The target was a CoA-binding domain-containing protein from Brettanomyces, possibly just one domain of it: MSAIKQFFSDKTHYFVVGASTQPEKYGNKVLKWYIDHELPVTPVNPNAETKIYGLPVLESLAEALKRHFDKDHPKISVSFVTPPKVSLREIQMVADISALTEIQSLWFQPGSCDDDVINFCECFGFSKEKGNLIDGECILVEGEEGLMK

The starting binder was an antibody Fv: VH: EVQLQESGPSLVKPSQTLSLTCSVTGDPVRFLQWSWIRKFPGNKLEYMGYIRRNGKKFYHPSLKSRISITRDTSKNQYYLQLNSVTTEDTATYYCARGFLDYWGQGTSVTVSS VL: DIVLTQSPATLSVTPGDSVSLSCRASQSVGQAFHWYQQKSHESPRLLIKYANILTSGIPSRFSGSGSGTDFTLSINSVETEDFGMYFCQQFKVHPFTFGGGTKLEIK

The predicted pose of the binder on its target:
């Protein structure tokens, strides 16, 4: 449980990689979950429209972090709702600009992570054992419990 | 459209301090990681060190007593200072972004009496 | 320090040949590993990221493979602009280190 609580620490900005305009897709449902809980969130999708739920959509996590770097330096937690190869590519783009250390926690929704993703993240200090990498859990089920206290 | 450009002296005398500037356009120096690398005669590359966004630095252990990497975010520049140079510090010096996806053109520095 | 050993030191080829360059790390670096090309009078250029990811703008005749300790850079059908130095680099453990380089030259 401490991993989920770490994900939701105070003064955190959230990113949804794989955000979608289509209400039936988990990328939409996860983004809406953040909005409904009044959490600051930015949708990320290279192929999306310019806005989802009125929020500007950024083309990559790396670009989103570069732009957010210009703000009050909030803590950063990221939800992935993408196939594992897409998740890996997005993380590698963040590594390219040396920004992985700016992320406090990574949450992979079911189906968004595989051994290649985990192994790459471990090279950069993210693991289940450290409590900064979550897989196998769904934010729509477990997220409210993480917000308690 | 990230560009890096080294500037500084091409000749430095032994025991003096080598000071180099990297001027950056296209990205803010404040928000990313910036490195210094040098290439010795004979094609040997050395990762000298870097400065992170939060100001934390890493220096190669063999240089730790005489190297300093600093930045001036208002000028969008970062700097290398290498004290007490010897002829063994003769090299081409490069500045580079992050994990070295953009490099400056390099500046040749000779340490000689 | 992690030592990266590149072999061969020099590789003489005719344009059109296919070649492989080797880099061996003294301990595992996972995928925290890059390949660079440096042509005469130019700065190094990032060629392959994370052992096997081609950098944008690099021709598809270049590829990388391996993880852990054994890494290979492959060039399928060498072109005249490919001659120069090739360096491997690890960024898993400080100090970050480079290999000694392989010179690719015309036979």
């Amino acid at each position: 449980m401490s991993a989920i609580k770490q994900f939701f620490s105070d003064k955190t900005h959230y990113f949804v990689v794989g955000a979608s305009t289509q209400p039936e897709k988990y990328g939409n449902k996860v983004l809406k979950w953040y909005i409904d809980h009044e959490l600051p969130v930015t949708p990320v999708n290279p192929n999306a429209e310019t806005k989802i739920y009125g929020l500007p959509v950024l083309e990559s996590l790396a670009e989103a972090l570069k732009r957010h770097f210009d703000k009050d330096h909030p803590k950063i937690s990221v939800s992935f709702v993408t196939p594992p190869k897409v998740s890996l590519r997005e993380i590698q783009m963040v590594a390219d600009i040396s920004a992985l250390t700016e992320i406090q926690s990574l949450w992979f929704q079911p189906g968004s992570c595989d051994d290649d993703v985990i192994n790459f993240c471990e090279c950069f200090g993210f693991s289940k054992e450290k409590g900064n990498l979550i897989d196998g859990e769904c934010i729509l089920v477990e997220g409210e419990e993480g917000l308690m206290k | 459209e990230v560009q890096l450009q080294e500037s500084g002296p091409s000749l430095v005398k032994p025991s003096q301090t080598l000071s180099l500037t990297c001027s950056v356009t296209g990205d803010p120096v404040r928000f990313l990681q910036w490195s210094w690398i040098r290439k010795f005669p004979g094609n040997k590359l050395e990762y000298m060190g870097y400065i992170r966004r939060n100001g934390k630095k890493f220096y190669h252990p063999s240089l730790k007593s005489r190297i300093s990497i600093t930045r001036d975010t208002s000028k969008n520049q970062y700097y290398l200072q290498l004290n007490s140079v010897t002829t063994e510090d003769t090299a081409t010096y490069y500045c580079a972004r992050g994990f070295l996806d953009y490099w400056g053109q390099g500046t040749s520095v000779t340490v000689s009496s | 320090d992690i030592v990266l050993t590149q072999s061969p030191a020099t590789l003489s080829v005719t344009p059109g040949d296919s070649v492989s360059l080797s880099c061996r790390a003294s301990q595992s670096v996972g995928q925290a590993f890059h390949w660079y090309q440096q042509k005469s009078h130019e700065s190094p250029r990032l060629l392959i990221k994370y052992a096997n990811i081609l950098t944008s703008g690099i021709p598809s005749r270049f590829s990388g493979s391996g993880s852990g300790t054994d890494f290979t850079l492959s060039i399928n059908s060498v072109e005249t602009e490919d001659f120069g130095m090739y360096f491997c680099q690890q960024f898993k453990v400080h100090p970050f280190t480079f290999g000694g380089g392989t010179k690719l030259e015309i036979k």

Binder residues carry H: for the heavy chain or L: for the light chain and are numbered sequentially along each chain. Target residues have no prefix. All structures and outcomes were computed from modelled complexes rather than measured.

The site was mostly helical. The heavy-chain loops lay against K66, F69, S98, T101, E102 and F124, with a salt bridge from H:D27 to K66. The light chain touched A95, D96, F120 and F124, and its framework residue L:K49 formed a salt bridge with D96. Each mutant was built on and compared with the parent sequence, meaning the best design up to that point.

Our model suggested that H:F99I, in CDR-H3, greatly enhanced recognition of the target. Phenylalanine had rested against S98 and F124, whereas isoleucine packed against D96. A compact, branched side chain may fit here better than a ring, though the contacts alone hardly explain so large a gain. This mutant became the parent sequence.

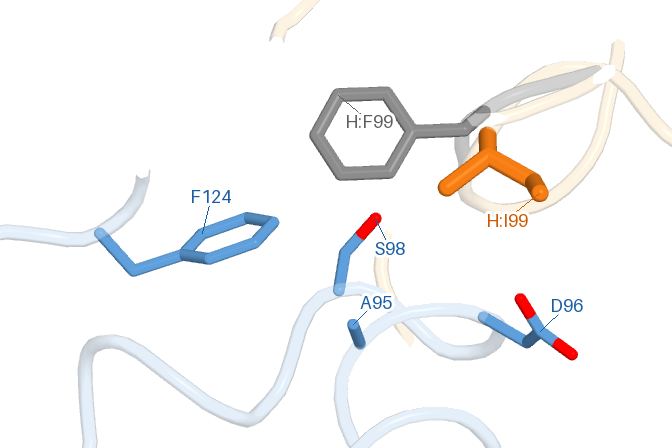
H:F99I near A95, D96, S98 and F124, with the old side chain gray, the new one orange and target residues blue. The close-ups each come from a single predicted structure, whose polar contacts are dashed; the text goes by what most predictions agree on, which may be fewer bonds.

In terms of binding, H:R53Y in CDR-H2 presumably made the binder inferior to the parent sequence. Arginine had formed a salt bridge with E102 and a hydrogen bond to the L65 backbone. Tyrosine touched F69 and hydrogen-bonded to E102, perhaps a poor substitute for a charge pair. Contacts with K66 and C123 were also lost elsewhere.

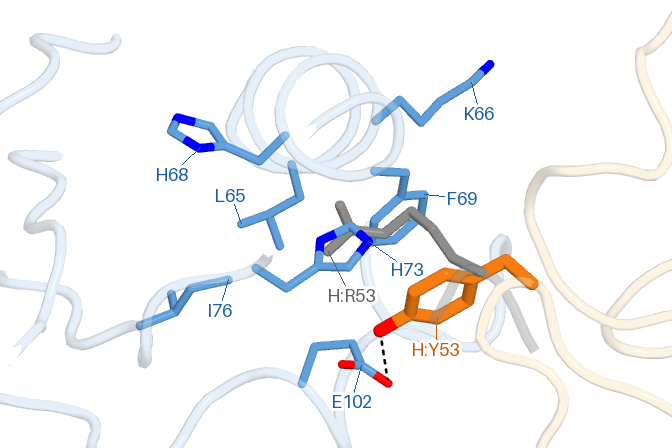
H:R53Y with nearby L65, K66, F69 and E102.

The H:D27N variant's predicted affinity decreased. Neutralizing this CDR-H1 aspartate removed its salt bridge with K66, and asparagine found no lasting partner. H:L32, H:Q33 and L:Q31 also lost their packing, so the cost may reflect a wider loosening of the interface.

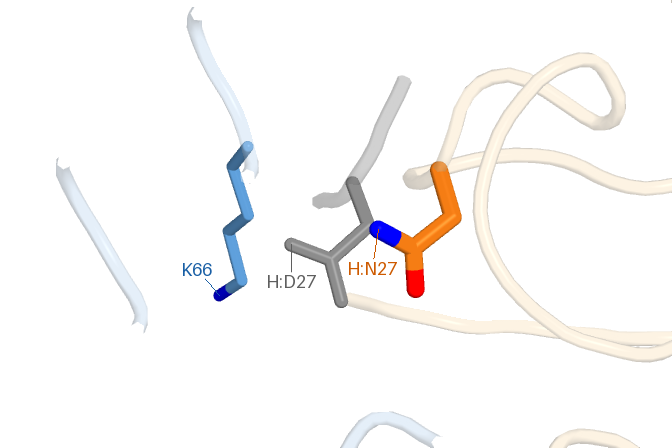
H:D27N beside K66.

Carrying L:Y50W in CDR-L2, the binder formed a modelled interaction weaker than that of the parent sequence. Tyrosine had packed against A95, F120 and F124 while hydrogen-bonding to D96 and to the backbones of A95 and D96. Tryptophan kept the packing and one bond to D96 but lost the backbone bonds, and L:F91 left F124. The larger ring probably could not reproduce tyrosine's geometry.

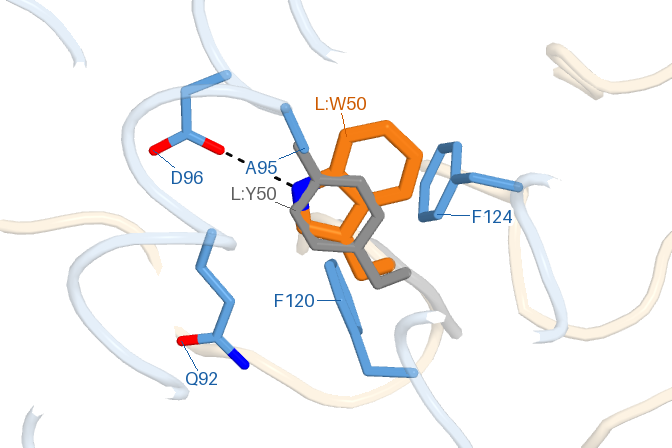
L:Y50W among Q92, A95, D96, F120 and F124.

The predicted consequence of H:I99R was weakened binding. Arginine gave up isoleucine's packing on D96 for hydrogen bonds to S98, and formed no salt bridge despite the nearby acid. The position seemed to prefer a compact nonpolar group to a long, charged one.

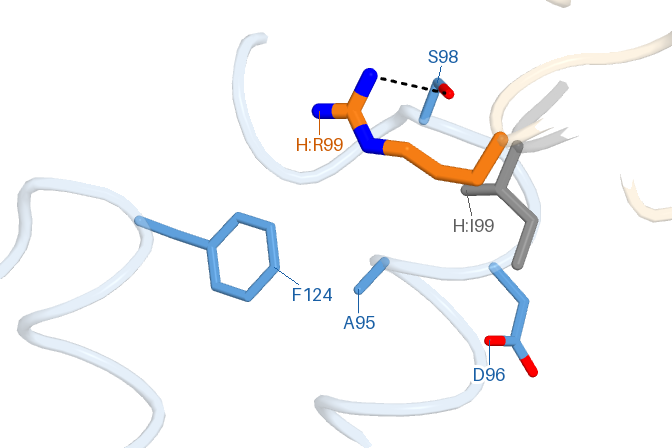
H:I99R near A95, D96, S98 and F124.

Computed affinity after H:R53I was essentially unchanged. Isoleucine lost arginine's links to L65 and E102 but packed against A99 and E102. Meanwhile, neighboring H:R52 took over the salt bridge to E102 and bonded to the T101 backbone, which plausibly compensated. With no clear gain, the parent sequence stood.

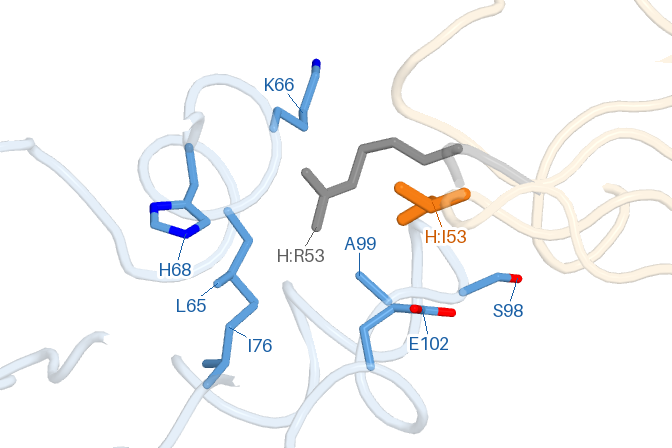
H:R53I with nearby L65, A99 and E102.

Our model suggested that H:D101P, in CDR-H3, hindered recognition of the target. Aspartate had only grazed D96, and proline made no stable contact. However, H:I99 lost its packing on D96 and H:L32 left K66. Proline restricts the backbone, so it may have reshaped the loop carrying H:I99.

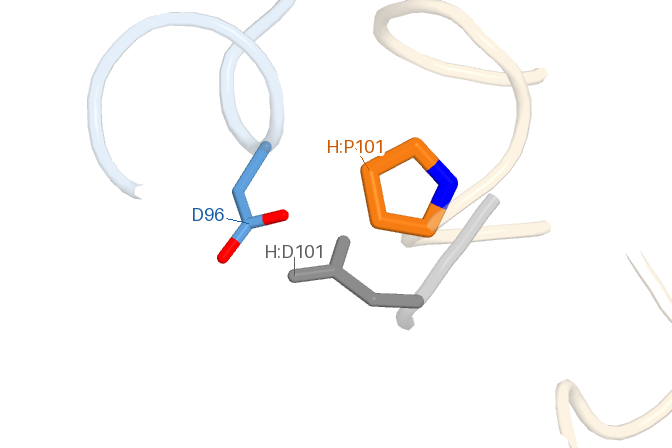
H:D101P beside D96.

For binding, H:R52G in CDR-H2 presumably left the binder on par with the parent sequence. Arginine had merely brushed T101, so removing the side chain sacrificed little, although L:Y50 lost its bond to the A95 backbone. The mutation was not kept.

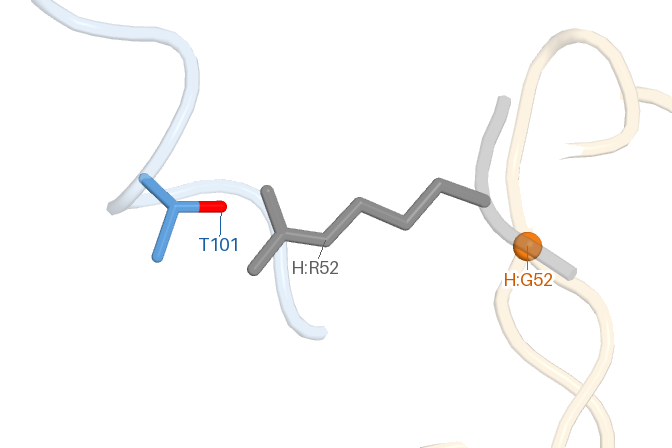
H:R52G beside T101.

The L:G30M variant's predicted affinity increased. Glycine at this CDR-L1 position had made no steady contact, while methionine reached E122 and C123. Its long, flexible, nonpolar side chain probably helped by covering more of that helix. The mutation joined H:F99I in the parent sequence.

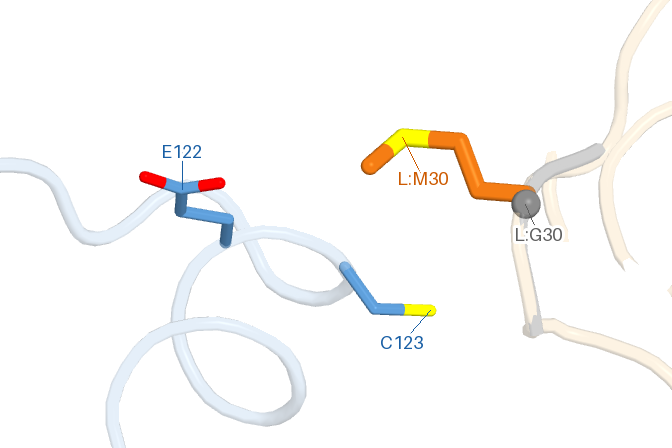
L:G30M next to E122 and C123.

Carrying H:F31N in CDR-H1, the binder formed a modelled interaction that roughly matched that of the parent sequence. Phenylalanine had packed against K66 and F69, which asparagine only skimmed, and L:I53 lost contact with Q92. The ring apparently contributed little, but replacing it brought no benefit, so it stayed.

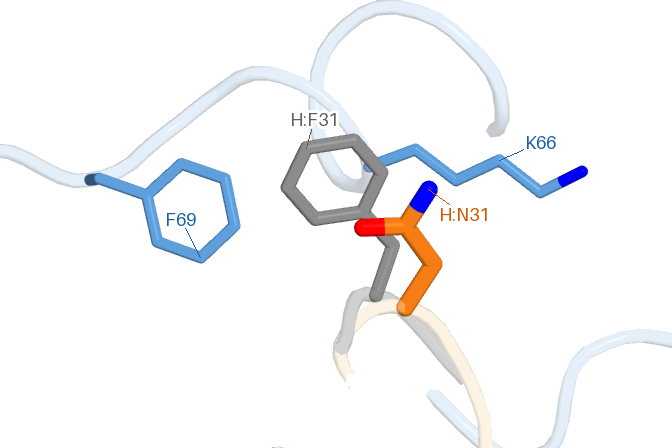
H:F31N next to K66 and F69.

The predicted consequence of H:W34M, also in CDR-H1, was preserved binding. Neither residue made steady contact with the target. Nearby, H:D27 and H:L32 lost their hold on K66, but the positive H:R97 also ceased to sit close to that lysine. Lost attraction and relieved repulsion may have balanced out, and the mutation was dropped.

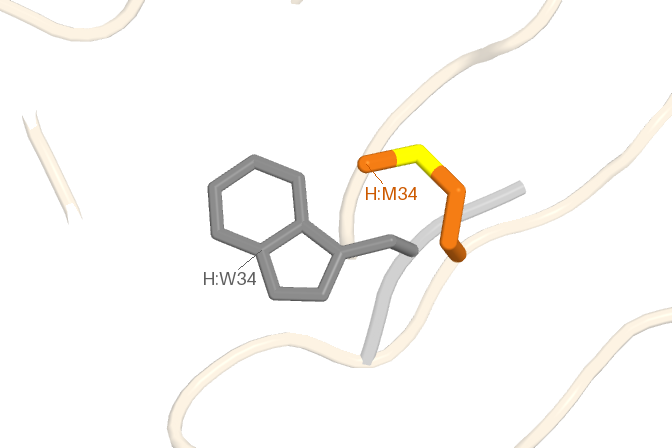
H:W34M, with no target residue close enough to be drawn.

Computed affinity after L:M30H was reduced. Histidine did not maintain methionine's packing on E122 and C123, and contacts from H:L32 to K66 and from L:Y50 to the A95 backbone also disappeared. Like glycine, the shorter, polar ring seemed unable to engage this helix.

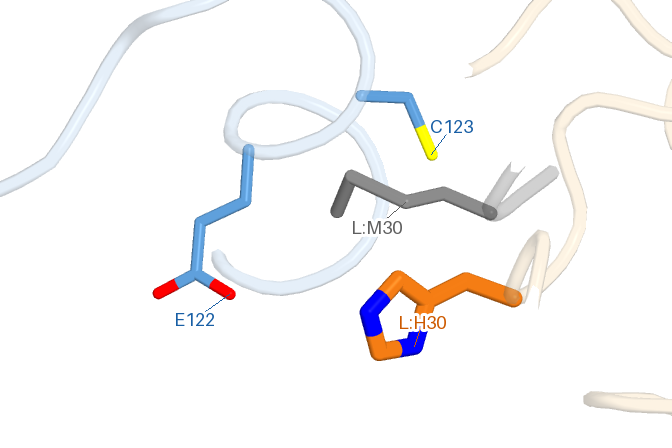
L:M30H next to E122 and C123.

Our model suggested that L:Y50D severely hindered recognition of the target. The complex could no longer be modelled with confidence, so no new contacts could be read. Aspartate presumably removed the ring's packing on A95, F120 and F124 while bringing a negative charge close to D96.

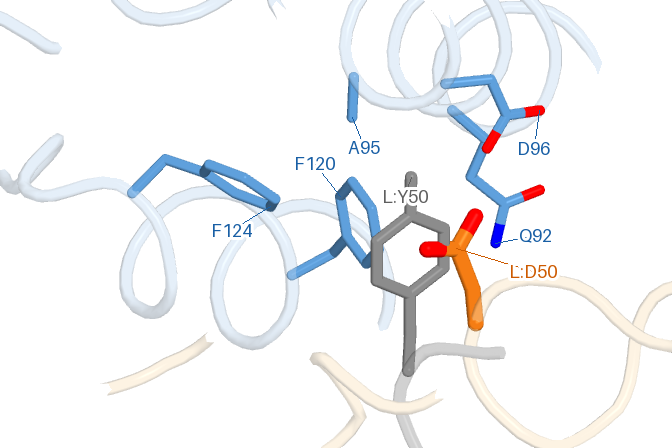
L:Y50D among Q92, A95, D96, F120 and F124.

In terms of binding, H:L32N in CDR-H1 presumably made the binder superior to the parent sequence. Leucine had packed against K66 and I97, and asparagine kept only I97. The H:D27 salt bridge vanished, as did the like-charge approach of H:R97 to K66. Less repulsion may have helped, but H:W34M had shed the same interactions without benefit, so the contacts do not fully explain the gain. The mutation was carried forward.

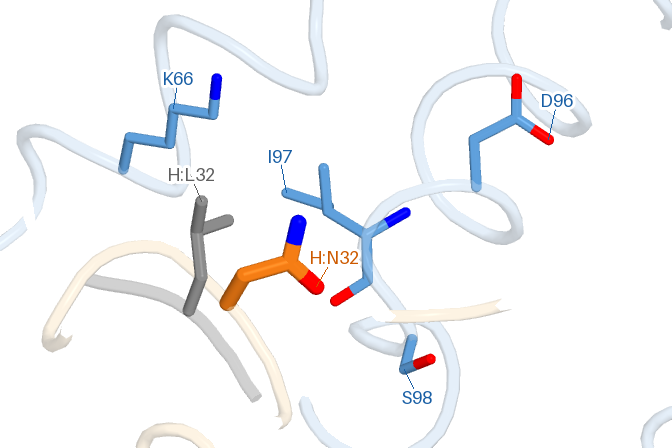
H:L32N near K66, D96, I97 and S98.

The L:Y50H variant's predicted affinity decreased sharply, and no reliable binding arrangement emerged. Histidine is aromatic and can form hydrogen bonds, but it is shorter and more polar than tyrosine. It probably could not both cover the F120 and F124 patch and reach the A95 and D96 backbone.

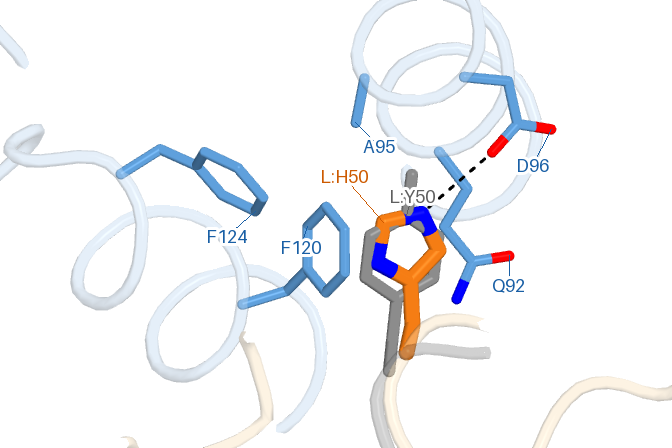
L:Y50H among Q92, A95, D96, F120 and F124.

Carrying H:R53T, the binder formed a modelled interaction weaker than that of the parent sequence. Threonine touched only F69, giving up arginine's contacts with L65 and E102, and H:R52 left T101. H:N54 gained a hydrogen bond to E102, but as with tyrosine, a neutral bond seemed not to replace the salt bridge.

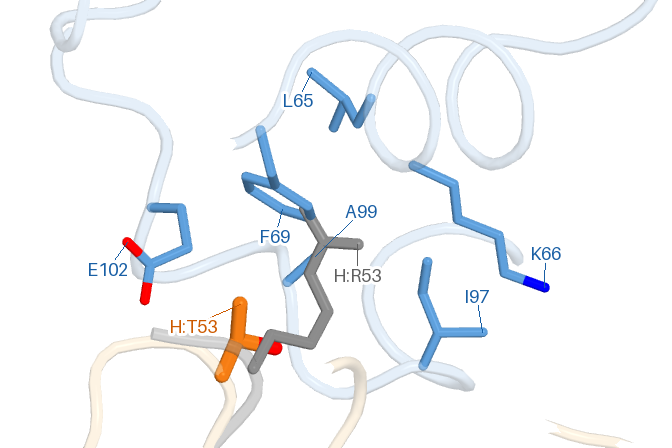
H:R53T with nearby L65, F69, A99 and E102.

The best design was H:L32N/H:F99I/L:G30M, with a confidently modelled interface and far better predicted binding than the starting Fv: VH: EVQLQESGPSLVKPSQTLSLTCSVTGDPVRFNQWSWIRKFPGNKLEYMGYIRRNGKKFYHPSLKSRISITRDTSKNQYYLQLNSVTTEDTATYYCARGILDYWGQGTSVTVSS VL: DIVLTQSPATLSVTPGDSVSLSCRASQSVMQAFHWYQQKSHESPRLLIKYANILTSGIPSRFSGSGSGTDFTLSINSVETEDFGMYFCQQFKVHPFTFGGGTKLEIK

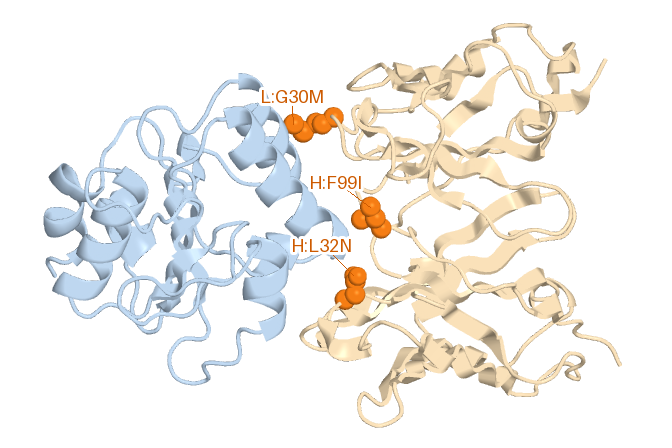
The final complex, with the target pale blue, the binder pale orange and the side chains that differ from the start as orange spheres.

For this target, the predictions favored tyrosine at L:50 above all, with its ring against A95, F120 and F124 and hydrogen bonds to the backbone of A95 and D96. Around it, L:K49 paired with D96 and L:F91 packed on F124, though neither was mutated. The predictions also favored compact, nonpolar isoleucine at H:99 against D96, flexible methionine at L:30 against E122 and C123, and asparagine at H:32 beside I97. E102 appeared to want a positive partner, supplied by H:R53 or, when that became isoleucine, by H:R52. Positions H:31, H:34 and H:52 each tolerated the one replacement tried.

The predictions disfavored every tested substitute for L:Y50, an aromatic or long charged residue at H:99, histidine at L:30, proline at H:101, and tyrosine or threonine at H:53. They also favored aspartate over asparagine at H:27, even though the best design did without its salt bridge to K66.